# Shaping a minibinder against ribosome-binding factor A

The starting design is a 63-residue minibinder that lays three helices and an N-terminal loop against bacterial ribosome-binding factor A. All structures and binding outcomes described here are computed, and none is measured.

Target sequence: MASSHRVGRVRETLMREFSDIVRGLKDPRVRFVTVVDTDVSPDLRYATMYVSVIGSEEARIGATKALQGATAYIRREVARRLPMRYVPEISVTYDETAERAARLTLLIDRANAGESTAVEDAESPS

Starting binder sequence: PLAAYVSEEQRRDYRREADNPEPGPGMDPRTLRDYRRTARAVLRNDFRAAERYLERVLRRLAQ

Backbone model:
């Protein structure tokens, strides 16, 4: 089992790498996808990418399917970028809770107060 | 309906693409124009317009 500090660092590193990798995908279905959170299992074997997208339910399904179809590519990119002994298996989940939180944050974000990519801890000031 | 999770890095990418887009693979000029409109709408937080333009892009690419 990895320590909680190591799991936290891996989670933060994967969050950054997932965001960068997704931003590099050229599929129009995923160009306006945001990686809003990442979870990593305590043994570092599984990672879940939480995403949100603009658009209709059809666009959300399409984006999720496109990313799910790209998980092998994403995992290979992680392996190339990070010196990990075992790259976690990657799953993609659409996060409706993140969408609700984003709407509340938009109402608050009147001054472009540098919202961070670590949005989960910064976004829960309800 | 979704806005606040567009990071500053994403906004910089969209700004770059809206001003100096490289031709996307397989995008004709009309589709590229609506893609740029989507990016610009996101930049001004007009997510209803962004959704409309993006739906046009996706419909054209499905044909």
């Amino acid at each position: 089992m990895a320590s909680s500090h190591r799991v936290g660092r891996v989670r933060e590193t994967l969050m950054r790498e997932f965001s960068d990798i997704v931003r590099g995908l050229k599929d129009p279905r995923v160009r306006f996808v945001t990686v809003v959170d990442t979870d990593v299992s305590p043994d570092l074997r599984y990672a879940t990418m939480y995403v949100s997208v603009i658009g209709s339910e059809e666009a959300r399904i399409g984006a999720t399917k496109a990313l799910q179809g790209a998980t092998a590519y994403i995992r290979r990119e992680v392996a190339r970028r990070l010196p990990m002994r075992y790259v976690p298996e990657i799953s993609v989940t659409y996060d409706e809770t993140a969408e609700r939180a984003a709407r509340l944050t938009l109402l608050i974000d009147r001054a472009n107060a540098g919202e961070s990519t670590a949005v989960e801890d910064a976004e829960s000031p309800s | 309906p979704l806005a606040a999770y567009v990071s500053e890095e994403q906004r910089r990418d969209y700004r770059r693409e809206a001003d100096n887009p490289e031709p996307g693979p397989g995008m004709d000029p009309r589709t590229l124009r609506d893609y740029r409109r989507t990016a610009r709408a996101v930049l001004r937080n007009d997510f209803r317009a962004a959704e409309r333009y993006l739906e046009r892009v996706l419909r054209r690419l499905a044909q």

Binder Y14, Y35, T38, A39, V42 and L54 gather around F32, an aromatic residue in a target loop. Helix 1 supplies salt bridges from D13 to target R23 and from E17 to target R31, while binder Y5 and Q10 hydrogen bond to the target strand carrying T34. Helix 3 runs past target G55, A59 and P28.

Each mutant carries replacements in the binder and is compared with the reference, the best design so far. The starting design is the first reference.

## The polar contacts and their aromatic neighbors

Predicted affinity following E to D at position 17, F to L at position 47 and E to N at position 51 turns out lower. In the reference, E17 pairs with target R31, F47 grazes target I54 and E51 rests on target G55. The mutant cannot be placed reliably. The shorter aspartate may struggle to reach the arginine, but any of the replacements could be responsible.

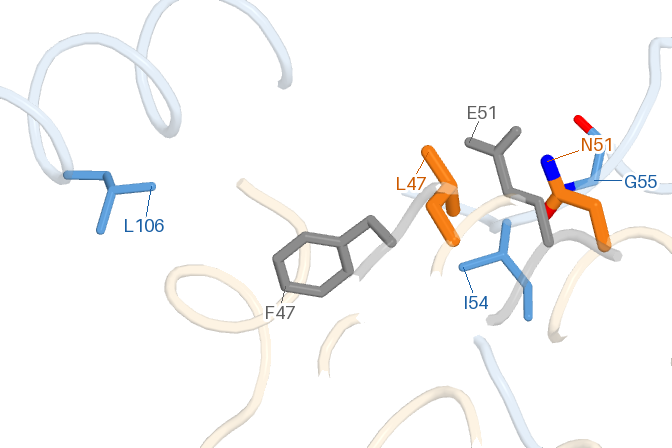
E to N at position 51 and F to L at position 47 near target I54, G55 and L106, with old side chains gray, new ones orange and target residues blue. Only one of the repeated predictions is pictured each time, with dashes for its possible hydrogen bonds; a bond that most other predictions lack is treated as absent in the text.

A mutant combining L to G at position 2, Y to E at position 5 and Y to R at position 35 is evaluated for binding, and the prediction is unfavorable. L2 makes only glancing contact, but Y5 lies against target T34, V36 and A102, and Y35 against target R31 and F32. The new pose is uncertain. Charged side chains plausibly substitute poorly for these rings, especially an arginine beside target R31.

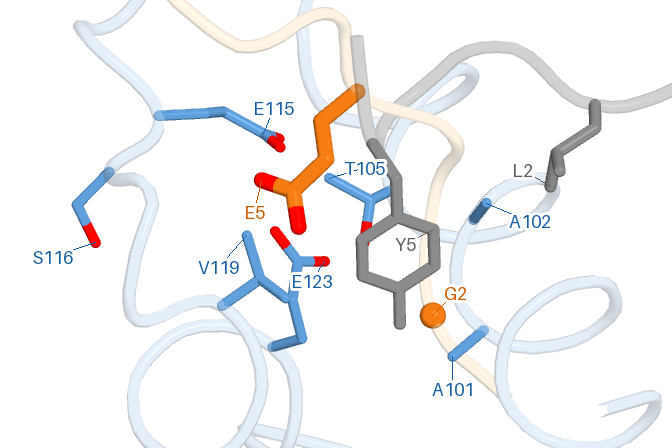
Y to E at position 5 and L to G at position 2, overlaid on the reference pose, with target residues including A101, A102 and T105.

With P to A at position 1, E to W at position 9 and Y to F at position 35, predicted binding trails that of the reference. P1 has no steady contact, E9 leans on target R23, and Y35 hydrogen bonds to target R31. The replacements remove an acid near one arginine and a hydroxyl near the other, but without a dependable pose or separate mutants the cause stays open.

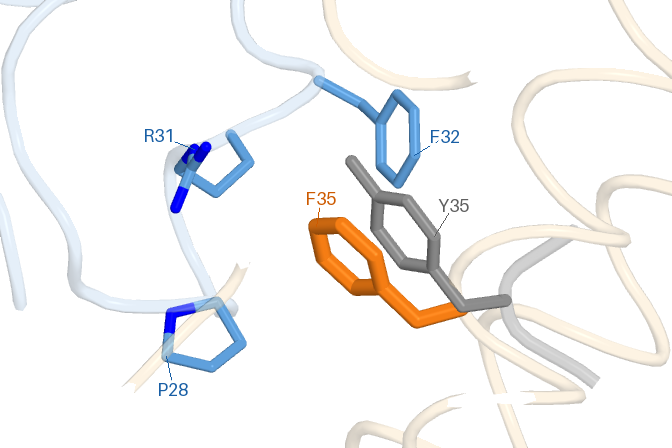
Y to F at position 35 beside target P28, R31 and F32.

Placing A to E at position 4 and D to E at position 13 in the reference shifts predicted binding unfavorably. A4 has no lasting contact, whereas D13 forms the salt bridge to target R23. Glutamate keeps that charge but adds a methylene, which might disturb the pairing. The mutant's placement is unresolved, and the new acid at position 4 could also matter.

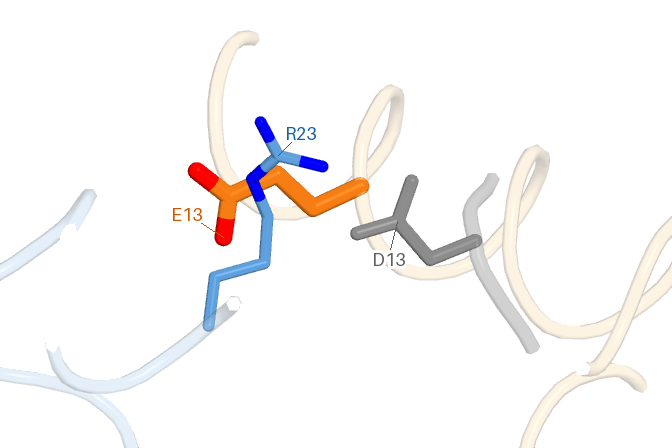
D to E at position 13 beside target R23.

Computed affinity after Y to W at position 35 and L to W at position 54 comes out lower. Both original residues touch target F32, and L54 also meets target I54. No trustworthy pose emerges, so crowding by two bulky indoles around the same target ring is only a possible explanation.

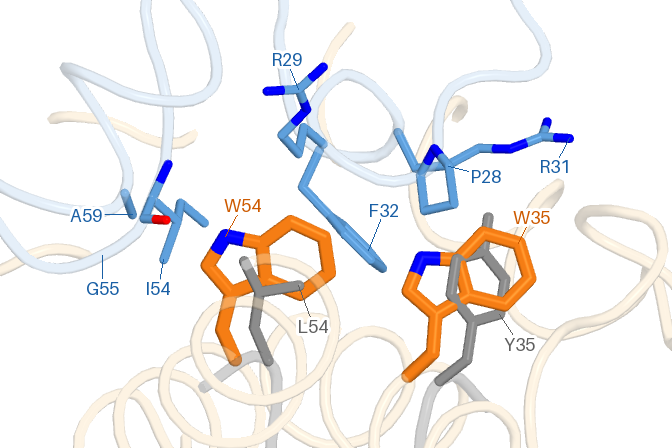
L to W at position 54 and Y to W at position 35 among target residues including R31, F32 and I54.

For Q to T at position 10 alone, the computed verdict on binding is unfavorable. Q10 lies along target R23 and hydrogen bonds to target T34 and the backbone of target V33. Although the mutant's contacts are uncertain, threonine is probably too short to stand in for an amide that can both donate and accept hydrogen bonds at that distance.

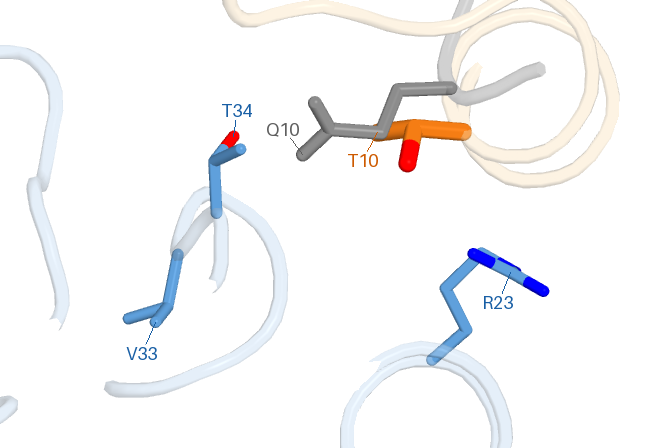
Q to T at position 10 with target R23, V33 and T34.

## Where helices 2 and 3 meet the target loops

Predicted binding with F to N at position 47 and E to D at position 55 resembles that of the reference. Position 47 loses its light touch on target I54, while D55 turns a marginal contact with target S56 into a hydrogen bond. Binder V42 also gains contact with target I54. These changes may cancel, or each may matter little.

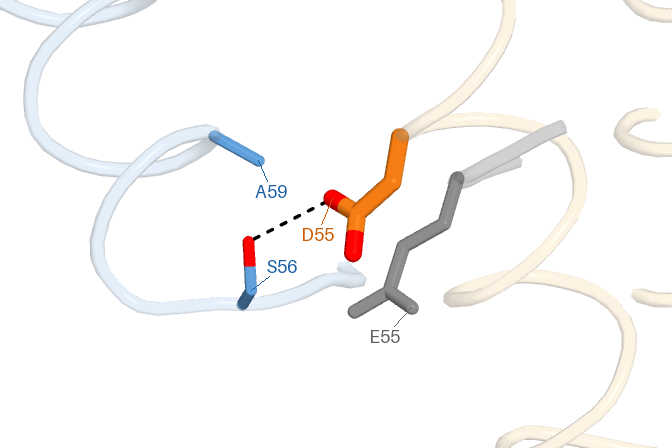
E to D at position 55 near target S56 and A59.

Introducing D to E at position 19, A to L at position 39 and L to M at position 58 leaves predicted binding about where it was. D19 has no steady partner, A39 touches target F32, and L58 sits against target R29 and A59. The mutant has no reliable pose to explain the tie, and the starting design remains the reference.

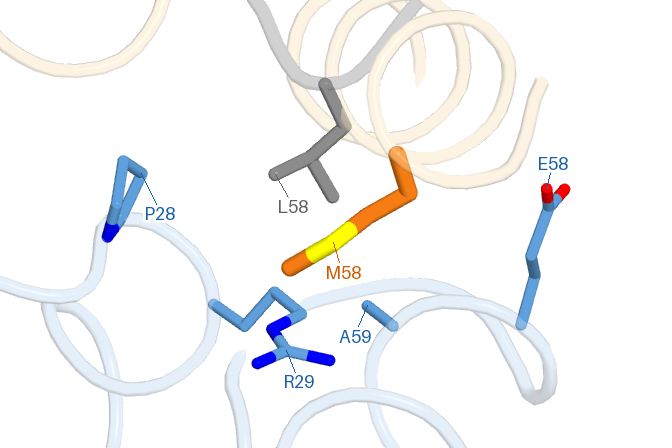
L to M at position 58 with target P28, R29, E58 and A59.

Predicted affinity following S to T at position 7, Y to F at position 35 and E to D at position 55 turns out higher. T7 brushes target T34, where serine had no steady contact. F35 gives up the hydrogen bond to target R31, keeps its packing against target R31 and F32, and adds target P28. D55 again hydrogen bonds to target S56.

The pose also shifts: binder V42 meets target I54 as binder L54 leaves it, and binder E51 reaches target S56. The replacements at positions 35 and 55 have each appeared without a gain in other company, so no single change can take the credit. All three are carried into the new reference.

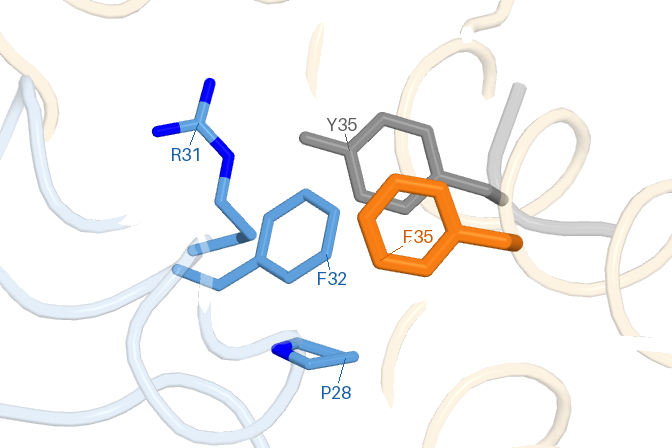
Y to F at position 35 with target P28, R31 and F32.

L to F at position 61 is assessed for its effect on binding, and the prediction is unfavorable. Both side chains rest on target P28, so the contacts do not explain the loss. Leucine may simply fit the proline better here.

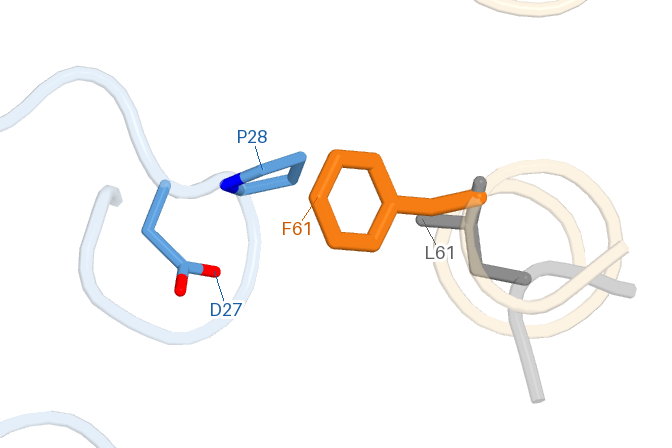
L to F at position 61 beside target D27 and P28.

## Around target F32

With F to V at position 35, modelled binding falls far behind that of the reference. F35 spans target P28, R31 and F32, whereas the valine mutant has no well-defined placement. A short side chain branched at its beta carbon probably cannot fill this space, and it is also less suited to a helix.

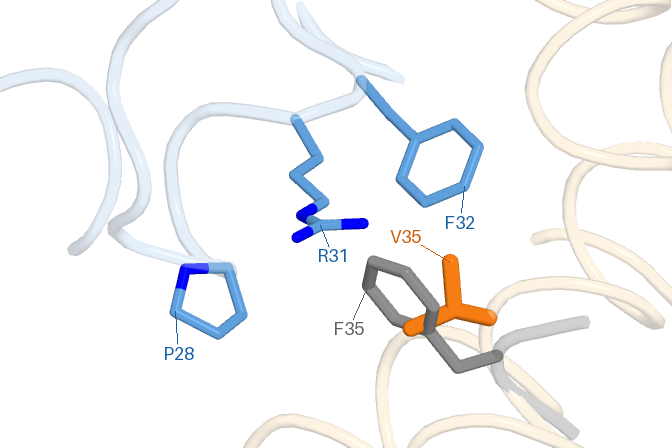
F to V at position 35 with target P28, R31 and F32.

A to M at position 39, placed in the reference, shifts predicted binding very favorably. Alanine and methionine both contact target F32, so the gain involves no new partner. The long, flexible methionine likely covers the ring more fully than a methyl group can. The earlier leucine brought no evident gain, though it differs in shape and came with other replacements. The M39 mutant becomes the reference.

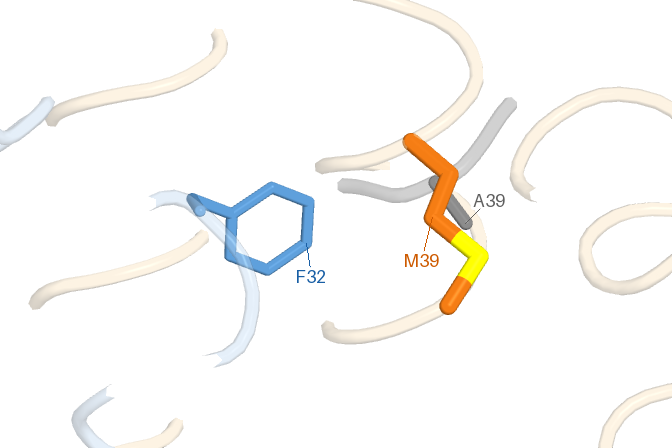
A to M at position 39 beside target F32.

Expected affinity after Y to R at position 14 and F to Y at position 47 is far lower. Y14 both lies against target F32 and hydrogen bonds to the backbone of target R31, and F47 now packs against target I54. The mutant's arrangement is uncertain. Trading a ring for a positive charge near target R31 is a plausible cause, although the added hydroxyl at position 47 may contribute.

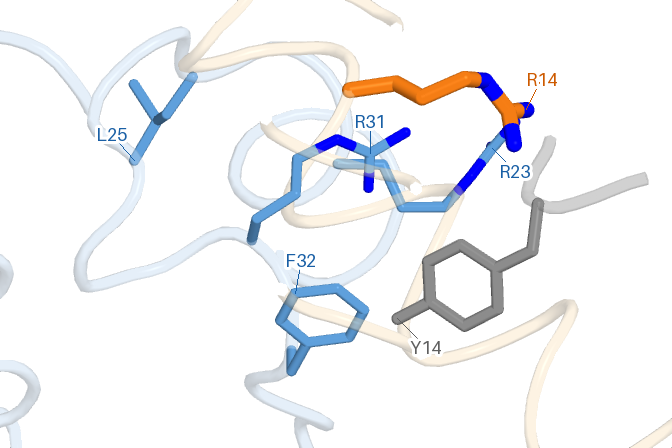
Y to R at position 14, overlaid on the reference pose, with target R23, L25, R31 and F32.

When M to V at position 39 is evaluated for binding, the computed call is unfavorable. Valine still touches target F32, just as alanine did. The comparison suggests that merely reaching the ring is worth less than fitting along it, as an unbranched methionine may do.

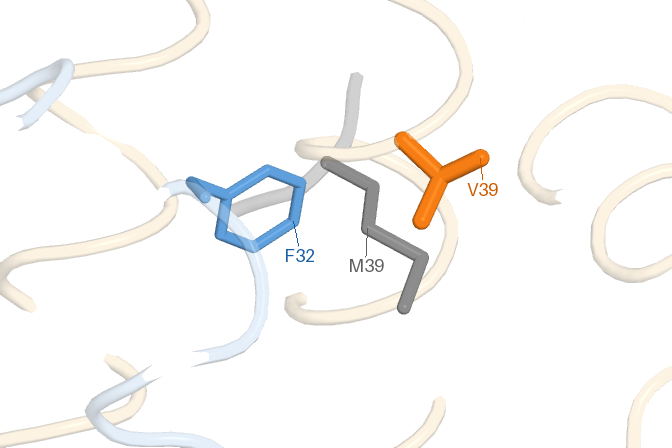
M to V at position 39 beside target F32.

Predicted binding with V to R at position 6 and T to F at position 38 trails that of the reference by a wide margin. V6 only skims target T34, while T38 sits directly against target F32. A phenyl ring might crowd the space that target F32 occupies, but no dependable pose confirms this, and the arginine's effect cannot be separated out.

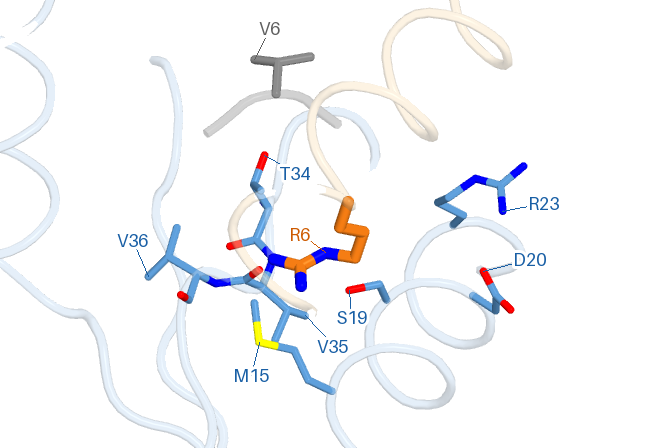
V to R at position 6, overlaid on the reference pose, with target residues including R23, T34 and V36.

Adding N to D at position 20 and L to F at position 54 to the reference moves predicted binding favorably. Position 20 has no steady target contact in either form. L54 touches only target F32, whereas F54 also reaches target R29 and A59. A phenyl ring may bridge these surfaces where the larger tryptophan, tried earlier, may fit poorly, though neither was tested alone. Both replacements enter the reference.

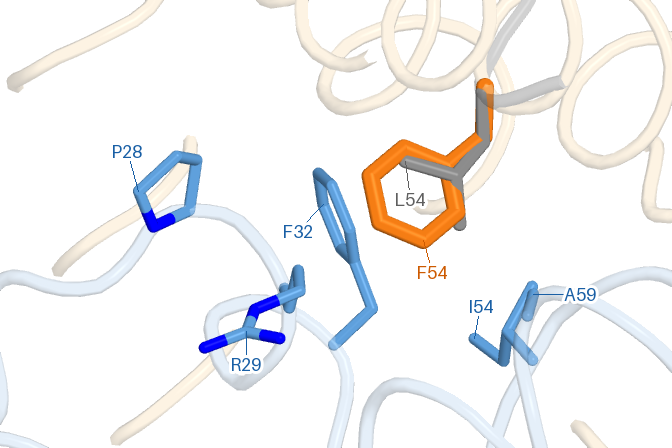
L to F at position 54, with the old binder overlaid on the new pose, among target P28, R29, F32, I54 and A59.

Computed affinity following F to L at position 35 is essentially unchanged. Leucine keeps the contact with target F32 and loses those with target P28 and R31. Set beside the valine result, this suggests that hydrophobic reach toward target F32 matters more than aromaticity. The reference keeps F35.

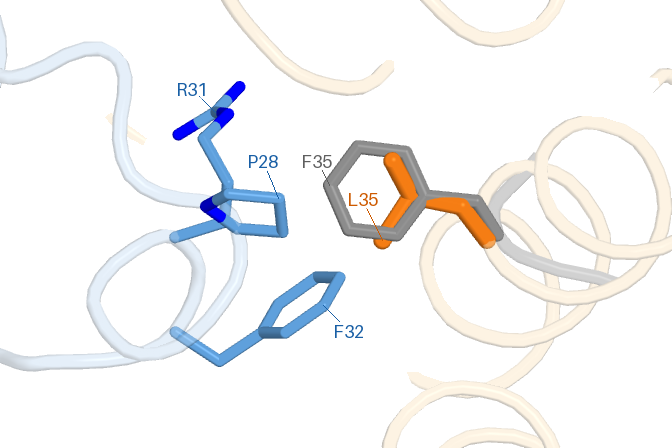
F to L at position 35 with target P28, R31 and F32.

## The edge near target I54

The pairing of F to L at position 47 and R to F at position 52 receives an unfavorable binding prediction. The pose shifts, and position 47 exchanges its contact with target I54 for one with target L106. Position 52 has no steady contact before or after. The smaller leucine may support the original seating less well, though an indirect effect of F52 is possible. Neither replacement is kept.

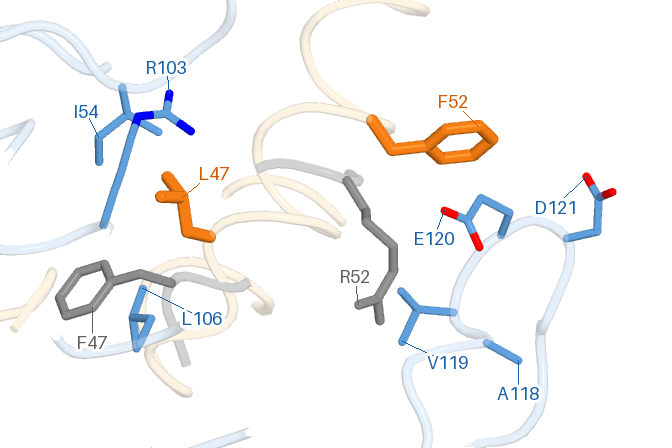
F to L at position 47 and R to F at position 52, with target residues including I54, R103 and L106.

## The interface as a whole

The best design carries T7, D20, F35, M39, F54 and D55. It is predicted to bind far better than the starting design, and its interface is modelled with confidence.

Final binder sequence: PLAAYVTEEQRRDYRREADDPEPGPGMDPRTLRDFRRTMRAVLRNDFRAAERYFDRVLRRLAQ

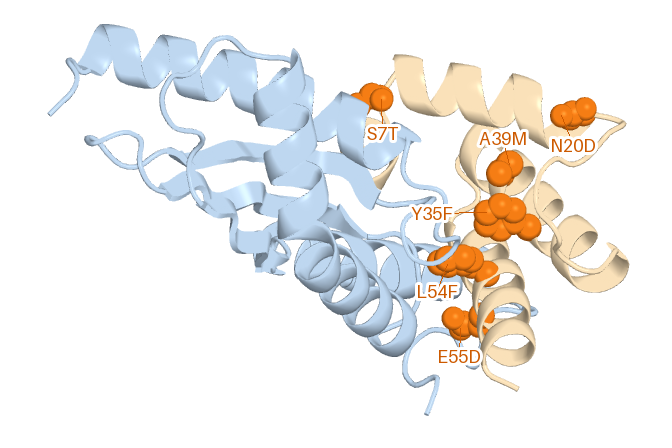
The final complex, with the target pale blue, the binder pale orange and side chains that differ from the start shown as orange spheres.

The predictions favor a fitted hydrophobic enclosure for target F32, built from binder Y14, F35, T38, M39, V42 and F54. The clearest preferences are for methionine over alanine or valine at position 39, and for phenylalanine or leucine over valine at position 35. Phenylalanine at position 54 and an aspartate at position 55 that hydrogen bonds to target S56 also belong to the favored design, although their separate contributions are unknown.

Around this core, the favored binder keeps Y5 and the long amide of Q10 on the target strand, the acids D13 and E17 opposite target R23 and R31, F47 on target I54, and leucines at positions 58 and 61 against target R29 and P28. The predictions argue against threonine at position 10 and phenylalanine at position 61. With less certainty, because the replacements came in groups, they also discourage changing the length of the salt-bridging acids, putting charges in place of the rings at positions 5, 14 and 35, and crowding target F32 with paired tryptophans or a phenylalanine at position 38.